# A nanobody against a DUF1320 domain-containing protein

Target, from Opitutaceae: MQWITLTAADLNDYLLAKQMEALRTKALAAGQADPFGPVAVDVVNKVRSYIASNTANRVSATPLAIPPELKIDTCYLIIAPMLGRLGIDLTKDQSEAVARAYSTLIGLRDKKLLVSMPDDPVEPDVQPESAPGFWGSDEKIPL

Starting nanobody (VHH): DVQLQASGGGSVQAGGSLRLSCVASQNIFADAYAGWYRQVPGSQRERVALIFLSYPDYAGSVEGRFTISRDNAKNSIYLQMNNLKPEDSAVYYCRAIFARDYWGQGTQVTVSS

Computed backbone of the complex, before any changes:
Amino acid sequence: MQWITLTAADLNDYLLAKQMEALRTKALAAGQADPFGPVAVDVVNKVRSYIASNTANRVSATPLAIPPELKIDTCYLIIAPMLGRLGIDLTKDQSEAVARAYSTLIGLRDKKLLVSMPDDPVEPDVQPESAPGFWGSDEKIPL
Amino acid sequence: DVQLQASGGGSVQAGGSLRLSCVASQNIFADAYAGWYRQVPGSQRERVALIFLSYPDYAGSVEGRFTISRDNAKNSIYLQMNNLKPEDSAVYYCRAIFARDYWGQGTQVTVSS
Repeated sequence: MQWITLTAADLNDYLLAKQMEALRTKALAAGQADPFGPVAVDVVNKVRSYIASNTANRVSATPLAIPPELKIDTCYLIIAPMLGRLGIDLTKDQSEAVARAYSTLIGLRDKKLLVSMPDDPVEPDVQPESAPGFWGSDEKIPL
Repeated sequence: DVQLQASGGGSVQAGGSLRLSCVASQNIFADAYAGWYRQVPGSQRERVALIFLSYPDYAGSVEGRFTISRDNAKNSIYLQMNNLKPEDSAVYYCRAIFARDYWGQGTQVTVSS
């Protein structure tokens, strides 16, 4: 499965038009180049760390890529702090969606949820070069 | 279910300091979208400070005077309020969004001239 990289435009599907306008206006007035900036990077890296906490999952070797099935949840986790910074309250529906996004992260952490395998998975920890058959071998690899 | 317990309010003269605490019944603040709001009677509740991951954010009227912080070992967030002004008088509420949208009970802050 090809994992995706979010863009600032991806957030628009989950914002009210007036929220989008306020984000753009404040970004331009404050001289911020991109409202997707450092907050989005840290949210995506947090999502990736939750995925990686279950060794049955793999993260993509592509930086900031996420499984497409987590797009909506990740977008809500990004917009909440961006709107909060501007003093813009989440709608009831947005707050519930943020709460559902956290429930998804808990499911990943608790090893109850699998995501699609990326086309370019980061390899698990590699045994020293002298350990042939490491892949799939028992007893030589503490888990 | 998570419960939030706010404390640390009180009366202080202008220029003074107070520290608010909010304790969660479960360990949520490491990842939660959390912070402090305040409300003066007859007005809408307004954001004071938020913390998400490593990113604090402040209302313009309190920036430079208030500091939000988190102690994950104590399941707590704090609001250090310095150089308090009469216009900071309000009921202060802590909030966290995690699996649900949680609000604490308010704690009264009163700043006299």

The site is mostly helical, with the target's Asp42 and Lys46 on one stretch, Ala80 to Arg85 on another, and Val98, Tyr102 and Ile106 on a third. All three nanobody CDRs reach it. Every structure and binding verdict here comes from computation, not experiment.

Numbering is sequential along each chain. All substitutions are in the nanobody, and each design is compared with the template, the best sequence so far.

## CDR2 and CDR3 against the helices

Design 1 pairs Tyr55Asp in CDR2 with Ile97Ala in CDR3, for a large predicted loss. In the template, Tyr55 rests on the target's Val39 and Asp42 and hydrogen-bonds to the latter, while Ile97 touches the target's Val98. The variant has no reliable binding mode. Placing an acid beside an acid and trimming a hydrophobic contact could each contribute.

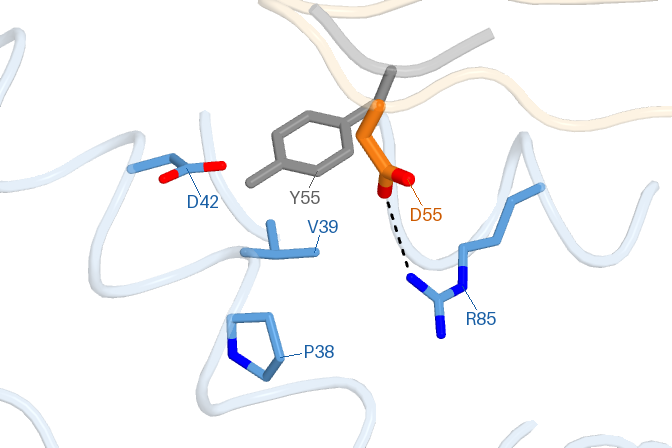
Tyr55Asp near target Pro38, Val39, Asp42 and Arg85, with the old side chain gray, the new one orange and target residues blue. Here and below, any dashes link polar atoms that lie close in one sampled model; a bond that most other predictions lack is treated as absent in the text.

Design 2, Phe98Val in CDR3, is computed to be strongly unfavorable. The phenylalanine lies against the target's Tyr102 and Ile106, and with valine the complex cannot be placed with confidence. A short, branched side chain probably cannot cover both residues.

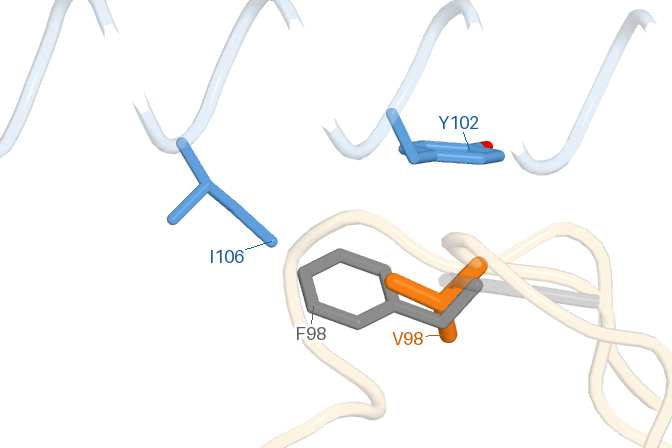
Phe98Val, laid onto the earlier design's pose, beside target Tyr102 and Ile106.

## Around the target's Asp42 and Arg85

Design 3 combines Tyr33Leu in CDR1 with Asp57Trp in CDR2 and underperforms in silico. Tyr33 sits on the target's Ala80 and Pro81, whereas leucine only grazes that region. Tryptophan spreads over the target's Gly84 to Gly87 but gives up Asp57's hydrogen bond to the Arg85 backbone. The nanobody's framework Arg47 gains contacts, while its Asp31 and Phe52 lose some. Neither substitution can be blamed alone.

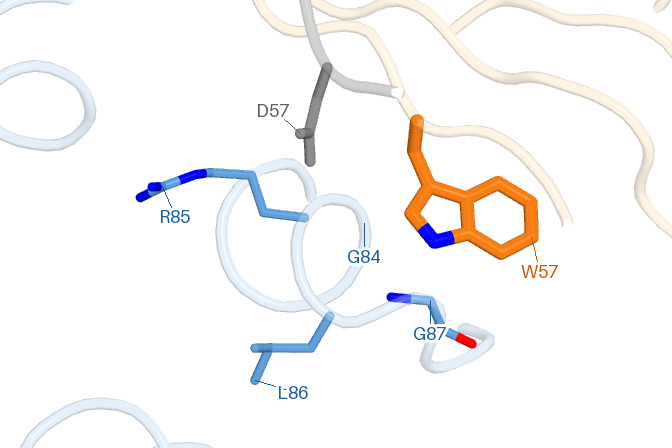
Asp57Trp beside target Gly84, Arg85, Leu86 and Gly87.

In design 4, Tyr55Arg in CDR2 and Asp101Glu in CDR3 are together predicted to be harmless, and the template stays. Arginine replaces tyrosine's hydrogen bond to the target's Asp42 with a salt bridge, and leans on Pro38 instead of Val39. This may be an even trade. The nanobody's Asp101 only brushes the target's Ser95, and glutamate finds no lasting partner.

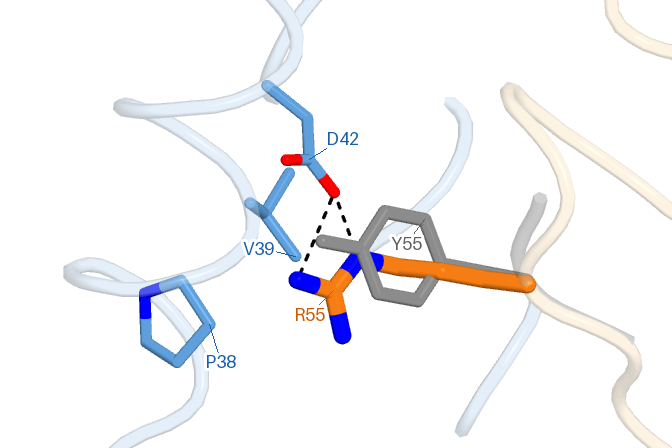
Tyr55Arg beside target Pro38, Val39 and Asp42.

Design 5, Asp57Asn in CDR2, is computed to be about neutral and is not kept. Aspartate hydrogen-bonds to the backbone of the target's Arg85, and the amide extends this to Gly84. Elsewhere, the nanobody's Arg47 bonds to the target's Gly87 backbone and its Phe52 shifts from Val43 toward Ala80, while its Asp31 and Tyr33 lose some packing. These changes may cancel out.

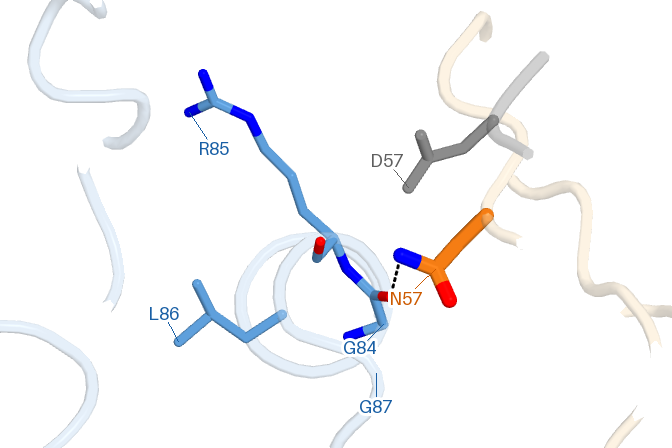
Asp57Asn beside target Gly84, Arg85, Leu86 and Gly87.

## The surface from Lys46 to Tyr102

Design 6, Ala32Trp in CDR1, is predicted to diminish binding sharply. The alanine makes only glancing contact with the target's Tyr102, and the variant yields no dependable complex. A bulky indole may crowd the interface or distort CDR1.

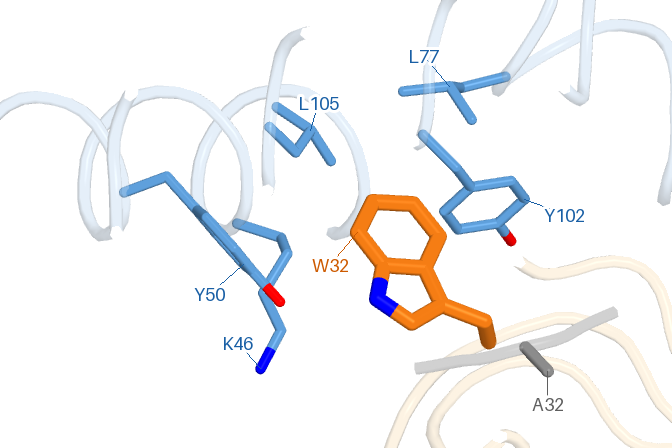
Ala32Trp, laid onto the earlier design's pose, among target Lys46, Tyr50, Leu77, Tyr102 and Leu105.

Design 7, Phe98Leu in CDR3, brings a large predicted loss. As with valine, a convincing model of the contact with the target's Tyr102 and Ile106 no longer emerges. Leucine is hydrophobic and longer than valine, so the missing feature is probably a broad, flat ring.

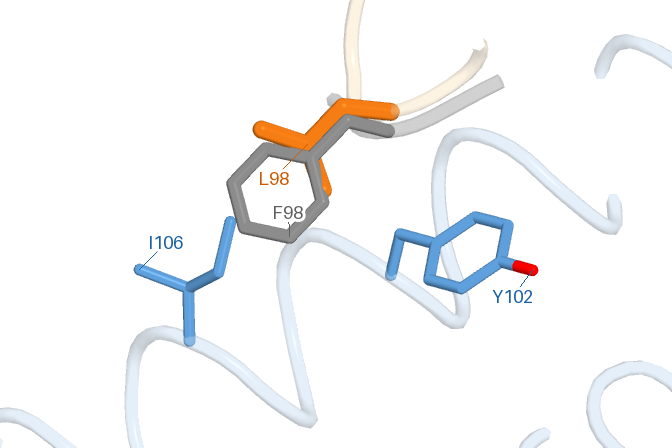
Phe98Leu beside target Tyr102 and Ile106.

Design 8 joins Leu53Asn in CDR2 to Asp101Arg in CDR3 and underperforms badly in silico. Leu53 lies against the target's Asp42, while Asp101 is peripheral, and the variant's placement is uncertain. Either the loss of nonpolar surface or the charge reversal could be responsible.

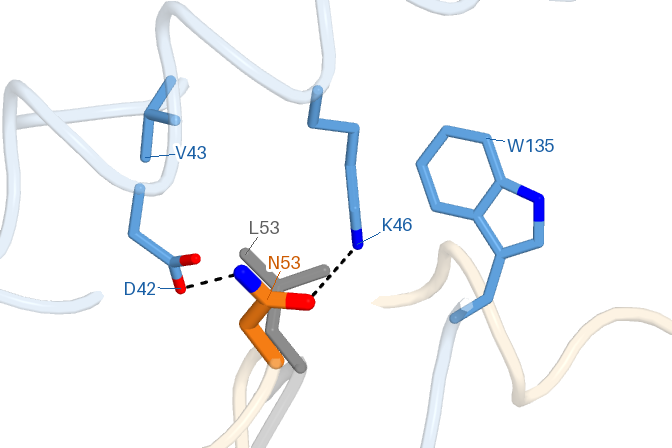
Leu53Asn near target Asp42, Val43, Lys46 and Trp135.

Design 9, Tyr33Asn in CDR1, is computed to be highly unfavorable. The tyrosine covers the target's Ala80 and Pro81, and without it no trustworthy binding mode appears. A small polar amide is likely a poor cover for this nonpolar patch.

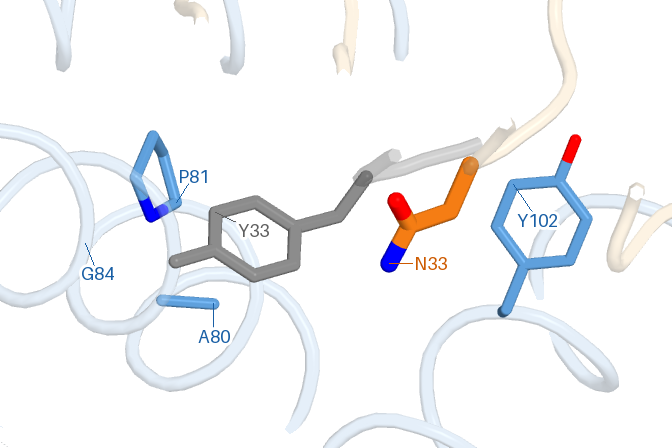
Tyr33Asn near target Ala80, Pro81, Gly84 and Tyr102.

Design 10 carries Phe52His in CDR2 and Phe98Trp in CDR3, outperforms in silico, and becomes the template. Phe52 lies on the target's Val43 and Pro81. Histidine keeps only Pro81, but its ring nitrogens allow a new hydrogen bond to the target's Tyr102. Tryptophan retains the contacts with Tyr102 and Ile106 using a larger ring. The nanobody's Tyr37 also bonds to the target's Asp89 and its Tyr55 reaches Arg85, while its Tyr33 leaves Pro81. The credit belongs to the pair.

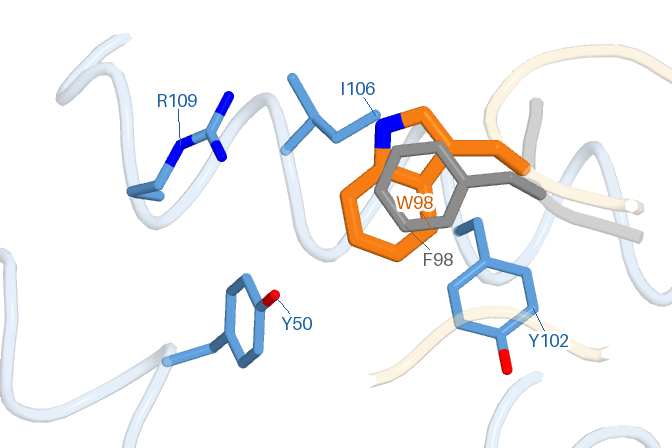
Phe98Trp among target Tyr50, Tyr102, Ile106 and Arg109.

In design 11, Ile97Asn and Ala99Thr, both in CDR3, are predicted to be very harmful. In the new template, Ile97 nestles against the target's Ser95, Val98 and Ala99, and the nanobody's own Ala99 hydrogen-bonds through its backbone to the target's Ser103. The variant cannot be positioned reliably. Asparagine may suit the largely nonpolar patch poorly, or threonine's branching may disturb the loop.

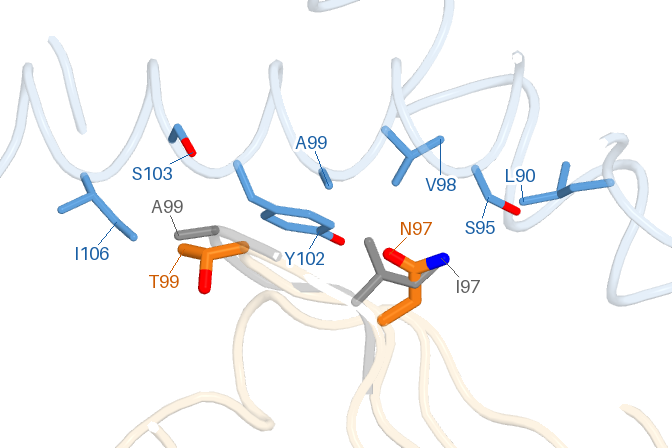
Ile97Asn and Ala99Thr near target Leu90, Ser95, Val98, Ala99, Tyr102, Ser103 and Ile106.

## CDR2's polar contacts and the Val98 patch

Design 12 applies Asp57Asn to the current template, gives a predicted gain, and is carried forward. Here Aspartate 57 only rests against the target's Gly84 and Arg85, and asparagine restores a hydrogen bond to the Arg85 backbone. Unlike a carboxylate, its amide can donate to a backbone carbonyl. The nanobody's Arg47 gains a salt bridge with the target's Asp89, and its Leu50 and His52 add packing, although its Tyr37 and Ala99 lose hydrogen bonds. The contrast with design 5 suggests that this substitution's value depends on the surrounding sequence.

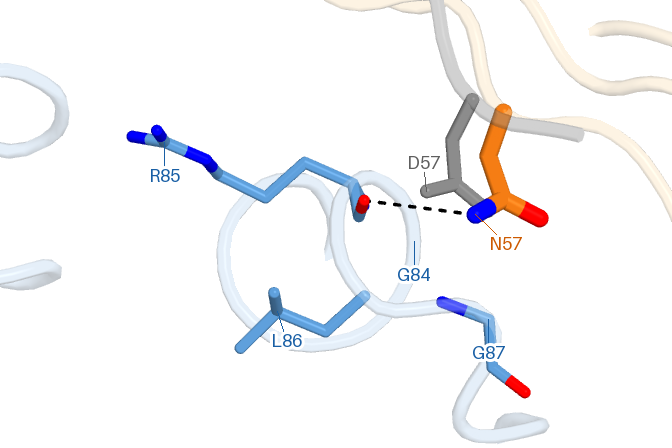
Asp57Asn with target Gly84, Arg85, Leu86 and Gly87.

Design 13, Ser54Arg in CDR2, is predicted to boost binding and becomes the template. Serine scarcely reaches the target's Asp42, whereas arginine forms a salt bridge with it. Length and positive charge plausibly make this marginal position useful, alongside the nanobody's Tyr55 on the same acid.

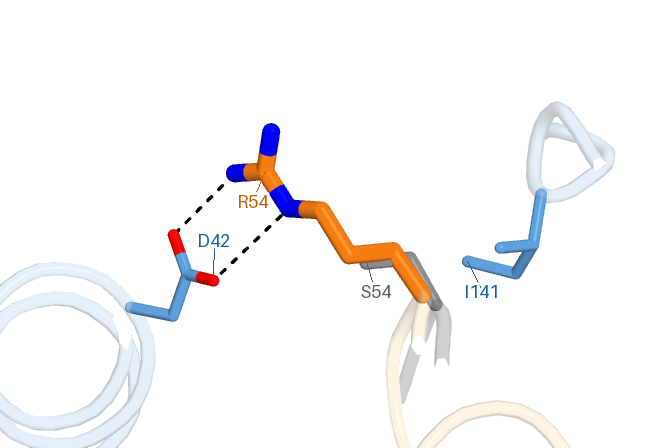
Ser54Arg near target Asp42 and Ile141.

Design 14, Ile97Val in CDR3, is computed to be strongly unfavorable. Isoleucine touches the target's Ser95, Val98 and Ala99, but valine, one carbon smaller, keeps only Val98. A new contact between the nanobody's Asn57 and the target's Gly87 does not compensate. This patch appears to need reach as well as hydrophobicity.

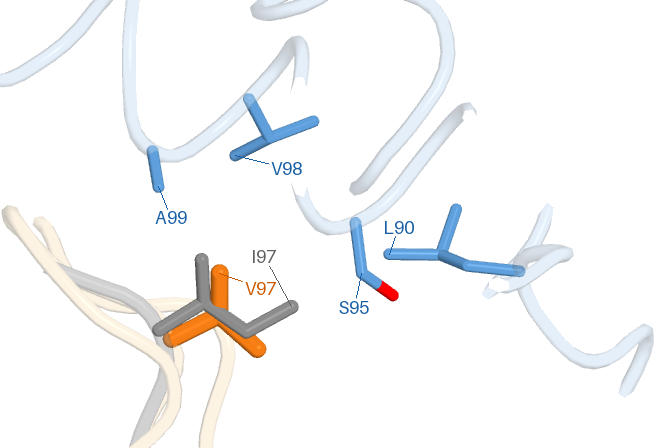
Ile97Val near target Leu90, Ser95, Val98 and Ala99.

Design 15 combines Arg54Thr and Tyr55Ser in CDR2, for a predicted loss. Threonine gives up the salt bridge to the target's Asp42 and only skims nearby residues. Serine keeps neither tyrosine's hydrogen bond to that acid nor its packing on the target's Val39 and Arg85. Both side chains seem too short, though their effects cannot be separated.

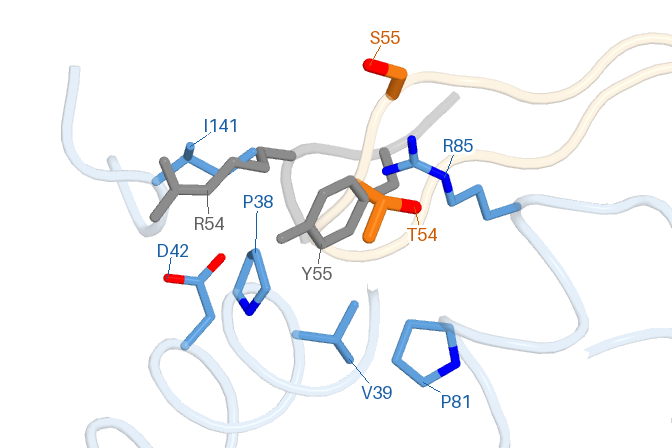
Arg54Thr and Tyr55Ser near target Pro38, Val39, Asp42, Pro81, Arg85 and Ile141.

## The whole interface

Design 13 is the best overall. With Phe52His, Ser54Arg, Asp57Asn and Phe98Trp, it shows a large predicted gain over the starting nanobody and has a confidently modelled interface.

Final nanobody: DVQLQASGGGSVQAGGSLRLSCVASQNIFADAYAGWYRQVPGSQRERVALIHLRYPNYAGSVEGRFTISRDNAKNSIYLQMNNLKPEDSAVYYCRAIWARDYWGQGTQVTVSS

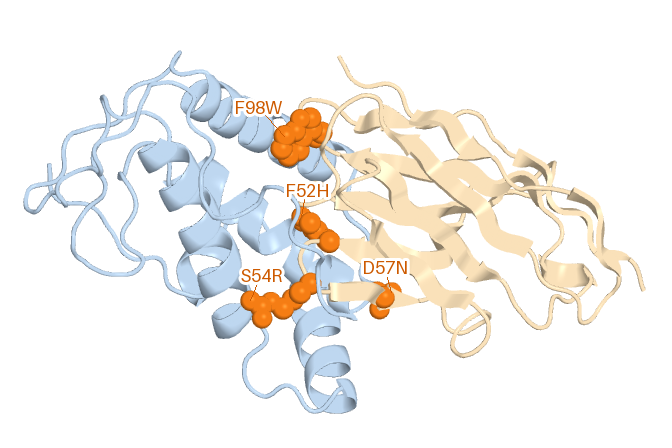
The final complex, with the target pale blue, the nanobody pale orange and side chains that differ from the start shown as orange spheres.

The predictions favor a nanobody with a large aromatic at position 98 against the target's Tyr102 and Ile106, isoleucine at 97 around the target's Val98, and tyrosine at 33 over the target's Ala80. Histidine at 52, which scored well in combination with Trp98, offers both packing and a hydrogen bond.

For the target's Asp42, they favor long hydrogen-bond donors, arginine at 54 and tyrosine at 55. Asparagine at 57 suits the target's Arg85 backbone in the final context. The nanobody's Asp31 and Arg47, never varied, form modelled salt bridges with the target's Lys46 and Asp89.

The predictions argue against valine or leucine at 98, shortening Ile97, a small polar residue at 33, tryptophan at 32, and shrinking positions 54 and 55 together.